# Mutating a minibinder against a Dietzia DUF3846 protein

The target is a DUF3846 domain-containing protein from Dietzia.

Target sequence: MTGHHAVLVDVDGTVTAETFDAIDLDTLTSALDVRYVDCVQVRPLNRDRAVTLDAWVDDEGLFNSPPNPVASQLIAVLSERPCQQLYGRVLLAACDHATGESIGLSAENQEGLVAMGGLLARLLARV

Starting binder sequence: MTPREIRRELAREAARQLLAEIRASGEELIFGEIYELLIVRYFEVAAEMGHAFLGYREAIVQEFAKEVYRALQ

The predicted pose of the binder on its target:
């Protein structure tokens, strides 16, 4: 398996599978088109909780970007704790807590997140 | 100083204190444990320095937790 799988949720409701050579600061700032990033630890991805799903966001998104309803709802469904509204682009990836490395999602988790995000986007678009 | 600059200074000082304590104890910790301890220490430092209500940013704490982790390797 080559590359690191991620999911990009854009403010227009598009949910896209992405693959990067690395999930480092340069990749995150470029993918989100921001100066500073923050993350929200969403939930564990395995039983021993050593790997977590993380949502990367603009640190200043409240001031710089429109709300992201699809990302906000997606995180609200998945998170173990209350999550505030998200603004701007959101990149979903994983973190290995044994080492502190940001890592890719499994292909299965990437596919599942894209499917779930796409469903939420369709539901939120209904008037 | 901006709130971001203050948060970074708090995290840096918390990381410095935590690293010294872990070295003194000789305890082996994984990244996630260091990250959790750093959040606790961050709030202690924030209270001591008069910023008790500022809060933290996970990315900043994660950055300094990685530095503590790497320094212990």
């Amino acid at each position: 398996m080559t590359g690191h799988h991620a999911v990009l949720v854009d403010v227009d409701g598009t949910v896209t599978a992405e693959t990067f050579d690395a999930i480092d600061l340069d990749t995150l700032t470029s993918a989100l088109d921001v100066r500073y990033v923050d993350c929200v630890q969403v939930r564990p991805l395995n039983r021993d909780r050593a790997v977590t799903l993380d949502a990367w966001v603009d640190d200043e998104g409240l001031f710089n970007s429109p709300p992201n309803p699809v990302a906000s709802q997606l995180i609200a469904v998945l998170s173990e704790r209350p999550c505030q509204q998200l603004y701007g682009r959101v990149l979903l990836a994983a973190c290995d807590h044994a080492t502190g490395e940001s890592i890719g999602l499994s292909a299965e988790n990437q596919e599942g997140l894209v499917a779930m995000g796409g469903l939420l986007a369709r539901l939120l678009a209904r008037v | 100083m901006t709130p971001r600059e203050i948060r970074r200074e708090l995290a840096r000082e918390a990381a410095r204190q935590l690293l010294a304590e872990i070295r003194a104890s000789g305890e082996e910790l994984i990244f996630g444990e260091i990250y959790e301890l750093l959040i606790v220490r961050y709030f202690e430092v924030a209270a001591e320095m008069g910023h008790a209500f500022l809060g933290y940013r996970e990315a900043i704490v994660q950055e300094f937790a990685k530095e503590v982790y790497r320094a212990l390797q």

All structures and changes in binding described here come from computation, not measurement.

## 1. Mutant F31W, Q62R

Binder residues F31 (helix 2) and Q62 (helix 3) have no reliable contacts, since the starting design cannot be confidently placed on the target. Is F31W with Q62R worth pursuing?

Yes, predicted binding is far better, and this mutant becomes the template. W31 lies against target C95, H97, T99 and G100, and its backbone hydrogen-bonds to that of A98. R62 hydrogen-bonds to target Q41 and forms a salt bridge with D54. A broad ring and a charge pair plausibly anchor the binder, though their shares cannot be separated here.

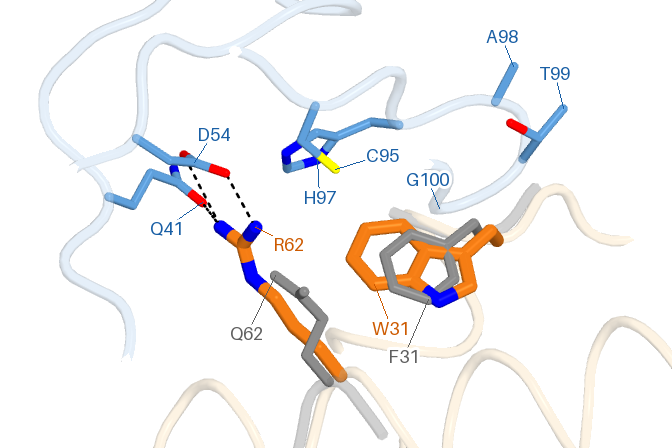
F31W and Q62R, with old side chains gray, new ones orange, and target residues, including Q41, D54 and H97, blue. In every panel, a dashed line is a polar contact in that particular model; only those that persist from model to model count as bonds in the text.

## 2. Mutant A20E, R62N

A20 in helix 1 makes no lasting target contact, while R62 engages target Q41 and D54. Could A20E with R62N give a tighter hold?

No, the predicted hold is far looser, and no dependable binding pose remains. Short, neutral asparagine cannot replace the salt bridge, which is the likely cause, although A20E may contribute.

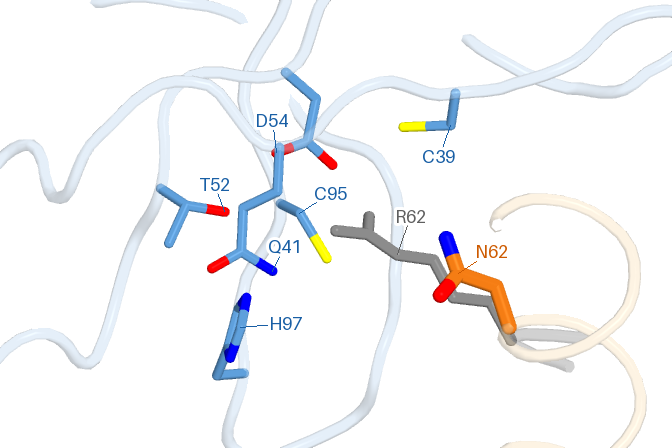
R62N near target Q41 and D54.

## 3. Mutant I30M, E58D

Binder loop residue I30 rests on target A98. E58 in helix 3 touches target C39 and hydrogen-bonds to D38 through its own backbone. If I30M and E58D were adopted, would they be worth keeping?

Not especially; predicted binding barely changes, and the template stands. M30 and D58 keep the same contacts, which apparently tolerate these similar side chains.

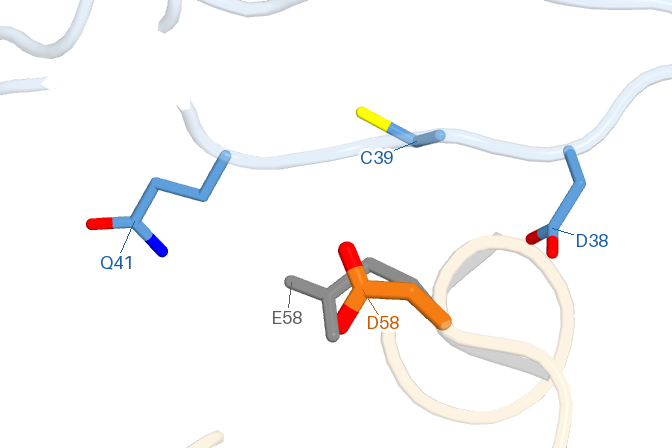
E58D beside target D38, C39 and Q41.

## 4. Mutant R62D

This mutation reverses the charge of the arginine that reaches target Q41 and D54. True or false: R62D would cost the binder some binding?

True, a large loss is predicted, and the binder's placement becomes uncertain. Aspartate probably lacks the reach for Q41 and repels D54, which arginine attracts.

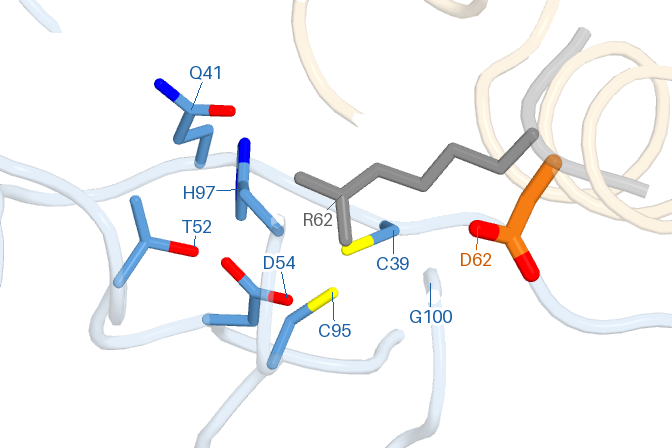
R62D laid onto the template's pose, near target Q41 and D54.

## 5. Mutant A52P

A52 sits in a binder loop without consistently touching the target. Good or bad for binding: A52P?

Neither, by prediction, so the template keeps alanine. P52 also stays off the target, and the loop seems to accept its rigid ring.

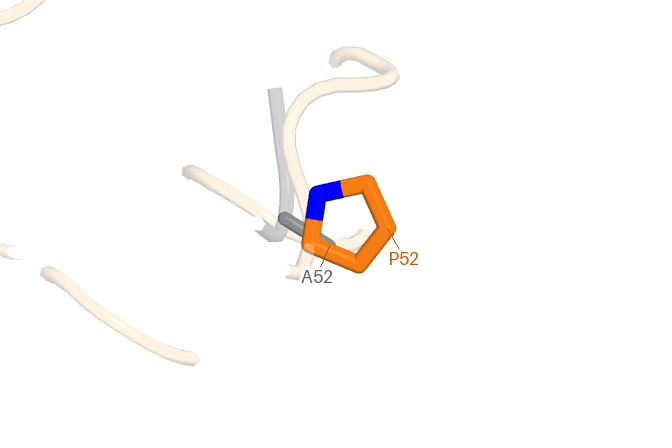
A52P, with no target residue near enough to draw.

## 6. Mutant W31Y, L38F

W31 covers target C95, H97, T99 and G100, whereas binder L38 in helix 2 has no regular target partner. Tighter or looser binding after W31Y with L38F?

Much looser, the prediction says. Y31 loses target C95 and the backbone bond to A98, and F38 gains no contact. Binder I30 leaves target A98 and G32 loses its backbone bond to H97, although R62 now touches C95. The smaller ring may seat this stretch less well, but L38F could also disturb the helix.

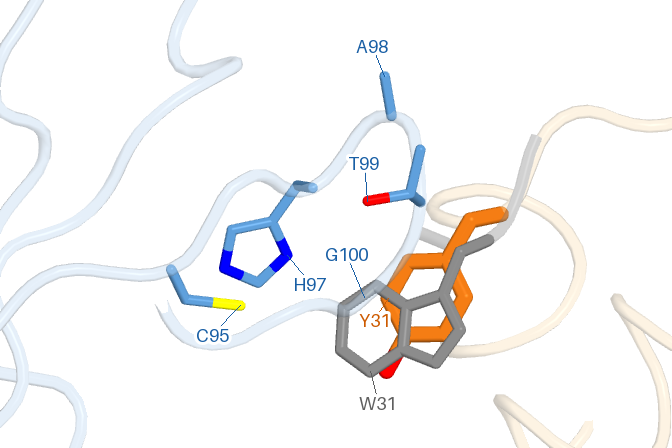
W31Y against target C95 and H97 through G100.

## 7. Mutant A59S

Binder A59 in helix 3 sits against target D38 and hydrogen-bonds to it through the backbone. Is A59S worth pursuing?

No, it is predicted to bind worse. S59 keeps those contacts and adds hydrogen bonds to target D38 and the backbone of V37. Perhaps they do not repay the cost of taking a hydroxyl out of water into a tight space.

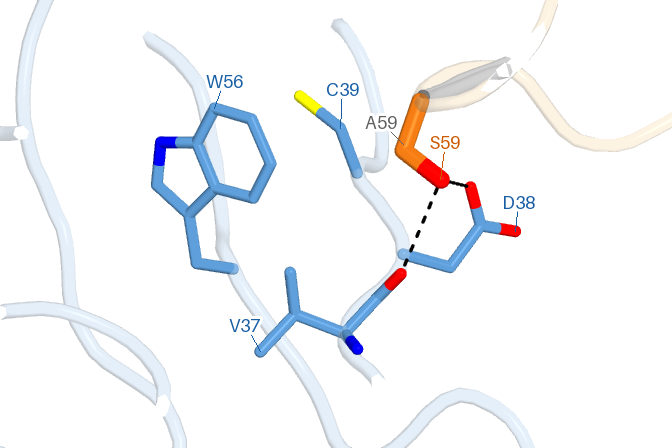
A59S beside target V37, D38 and W56.

## 8. Mutant F53E

F53 lies in a binder loop, with no persistent target contact. Could F53E give a tighter hold?

Yes, the modelled hold is tighter, and this mutant becomes the template. E53 makes no steady contact either, but binder E58 gains a hydrogen bond to the backbone of target Q41. The effect seems indirect, and the contacts do not fully explain it.

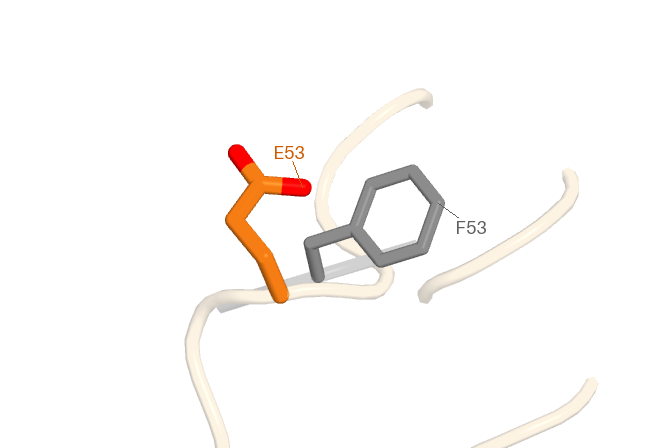
F53E, with no target residue close enough to show.

## 9. Mutant R57F

Binder loop residue R57 leans on target D38 and forms salt bridges with both D38 and D59. If R57F were adopted, would it be worth keeping?

No, predicted binding declines sharply, leaving no trustworthy pose. Phenylalanine offers bulk without charge, so it presumably leaves both carboxylates without their partner.

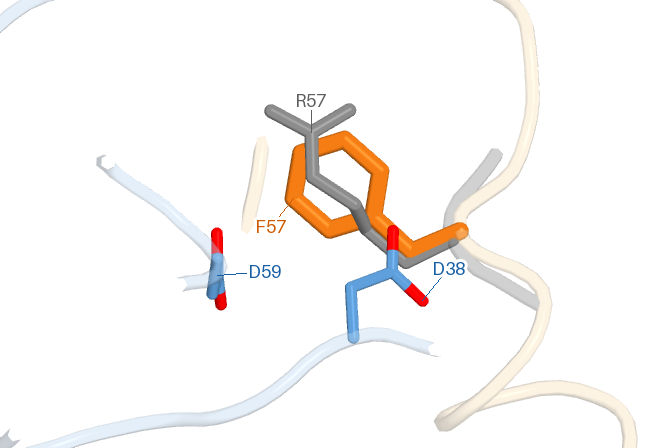
R57F near target D38 and D59.

## 10. Mutant K66A

K66 in helix 3 touches target G100, hydrogen-bonds to its backbone and forms a salt bridge with E101. True or false: K66A would cost some binding?

True, binding is expected to weaken. A66 makes no steady contact, suggesting that lysine's reach and charge are useful here.

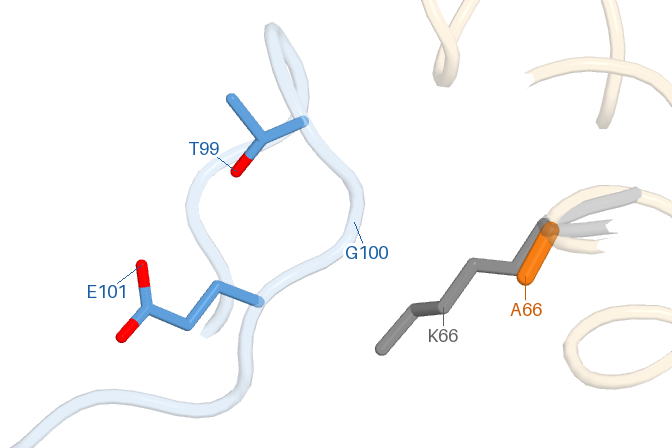
K66A near target T99, G100 and E101.

## 11. Mutant I30V

The template's I30 rests against target A98. Good or bad for binding: I30V?

Neither; computed binding is about the same, and isoleucine stays. V30 still reaches A98, so a smaller nonpolar side chain seems sufficient. Binder R57 loses its salt bridge to target D38, with no evident penalty.

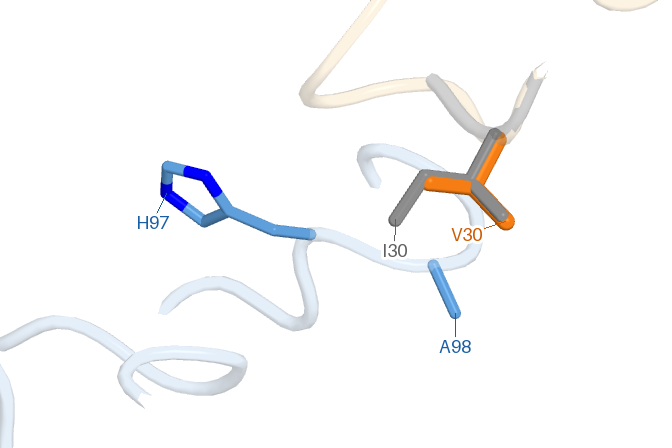
I30V beside target H97 and A98.

## 12. Mutant R4Y, R62A

R4 in helix 1 lies against target Y36 and pairs with the charge of target D59, while R62 engages Q41 and D54. Tighter or looser binding after R4Y with R62A?

Far looser in the prediction, with no reliable pose. Neither replacement can form a salt bridge. Losing R62 may be enough to explain this, so R4's importance remains unsettled.

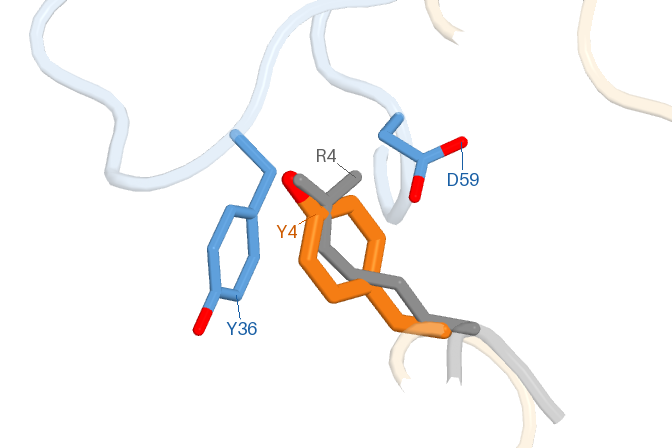
R4Y near target Y36 and D59.

## 13. Mutant I30R, A59P

Binder I30 touches target A98, and A59 nestles against target D38 with a backbone hydrogen bond. Is I30R with A59P worth pursuing?

No, predicted binding is far worse. R30 loses A98. P59 presses on target V37, D38 and W56 but loses the hydrogen bond, as proline has no backbone NH to donate. Binder R62 gains target C95, while W31 loses both C95 and its bond to A98, and E58 loses its bond to Q41. Either mutation could be unseating the interface.

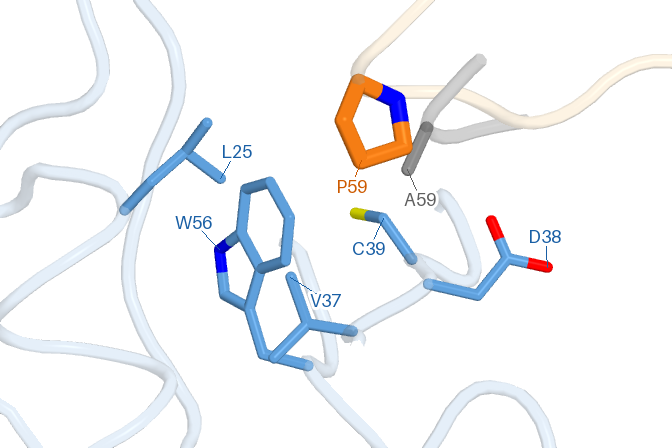
A59P against target V37, D38 and W56.

## 14. Mutant R62T

R62 links helix 3 to target Q41 and D54. Could R62T give a tighter hold?

No, a far looser hold is predicted, and the pose becomes unreliable. Like asparagine, aspartate and alanine, threonine is short and lacks positive charge, so this site probably needs length, charge or both.

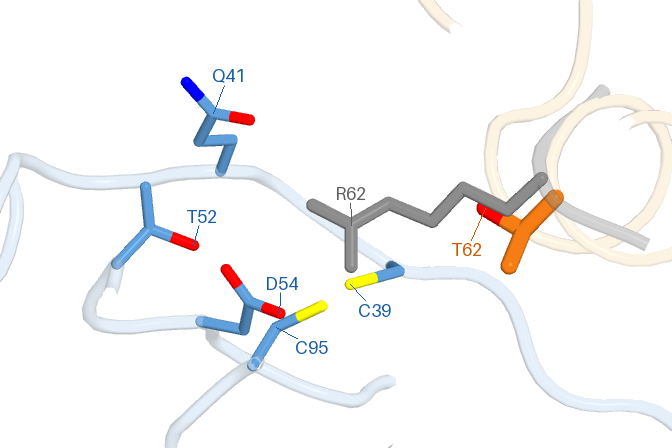
R62T laid onto the template's pose, near target Q41 and D54.

## 15. Mutant E58V, Y69Q

E58 touches target C39 and V40 and hydrogen-bonds to D38 and Q41. Y69, further along helix 3, rests on target T99. If E58V and Y69Q were adopted, would they be worth keeping?

No, modelled binding drops steeply. V58 retains only C39 and the backbone bond to D38, and Q69 trades T99 for a hydrogen bond to the backbone of target A98. Binder R62 gains target C95 but loses its bond to Q41. Lost polar contacts, lost aromatic packing or both may be responsible.

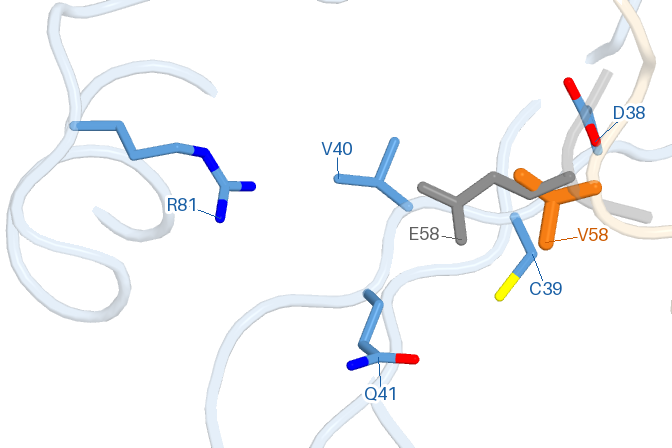
E58V beside target D38, C39, V40 and Q41.

## 16. Mutant G32A, A59T

G32 in helix 2 shares a backbone hydrogen bond with target H97, and A59 makes its own backbone bond to target D38 while packing against it. True or false: G32A with A59T would cost some binding?

True, and the predicted loss is large. A32 keeps its bond and also presses on H97. T59 contacts target V37, D38 and W56 but loses its backbone bond. Binder R57 loses target D38, and E58 its bond to Q41. Added bulk may push the backbones apart, though neither mutation can be blamed individually.

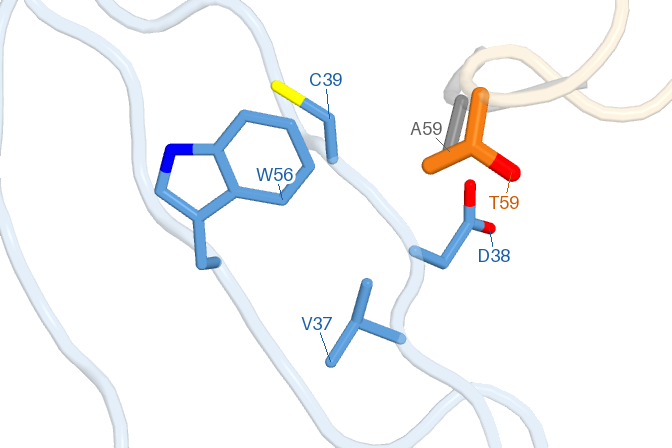
A59T against target V37, D38 and W56.

## 17. Mutant Y35R

Y35 in helix 2 only grazes target Q41. Good or bad for binding: Y35R?

Good; predicted binding improves, and this mutant becomes the template. R35 hydrogen-bonds to Q41, while binder E58 loses its bond to that residue's backbone. Flexible arginine probably reaches the glutamine's polar groups more easily than a rigid ring does.

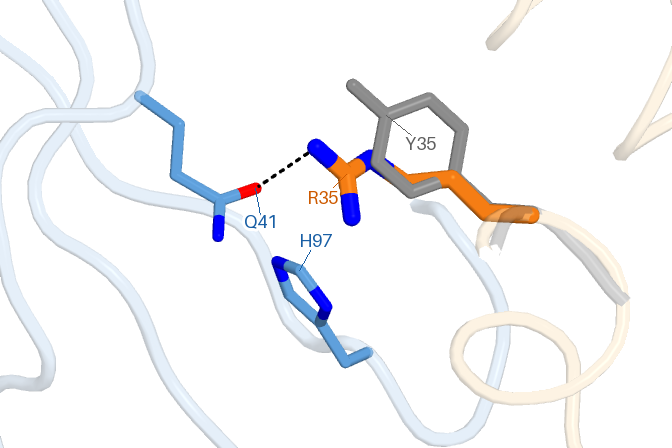
Y35R near target Q41 and H97.

## What does this target want from a binder?

The best design overall carries F31W, Y35R, F53E and Q62R. It has a confidently modelled interface and is predicted to bind far better than the starting design.

Final binder sequence: MTPREIRRELAREAARQLLAEIRASGEELIWGEIRELLIVRYFEVAAEMGHAELGYREAIVREFAKEVYRALQ

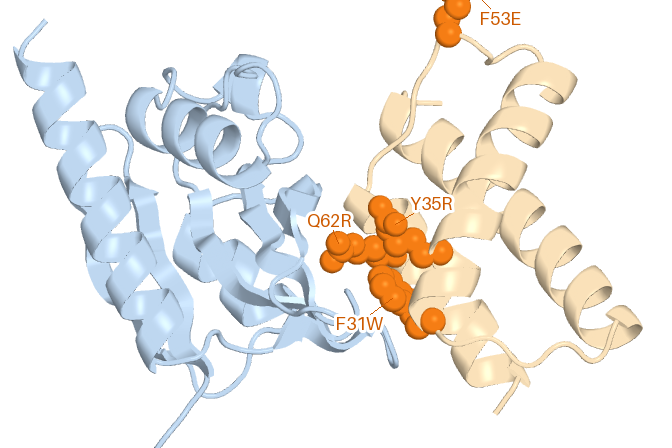
The final complex, with the target pale blue, the binder pale orange and the mutated side chains as orange spheres.

The predictions favor long, positive side chains facing the target's acidic and polar groups: binder R62 at Q41 and D54, R57 at D38 and D59, K66 at E101, and R35 at Q41. Single mutations support each of these. Binder R4 and R70 add salt bridges to target D59 and E101, respectively, but neither is tested alone.

Against the target's C95 to G100 stretch, they favor the broad ring of W31, supported by G32, Y69 and a nonpolar residue at 30, though most of this evidence comes from paired mutations. Near target D38 and C39, they favor an acidic residue at binder position 58 and a small alanine at 59, both hydrogen-bonding through the backbone. Away from the interface, glutamate is preferred to phenylalanine at 53.

The changes to avoid, by these predictions, are removing the positive side chains at 57, 62 or 66 and enlarging residue 59, even when doing so adds contacts.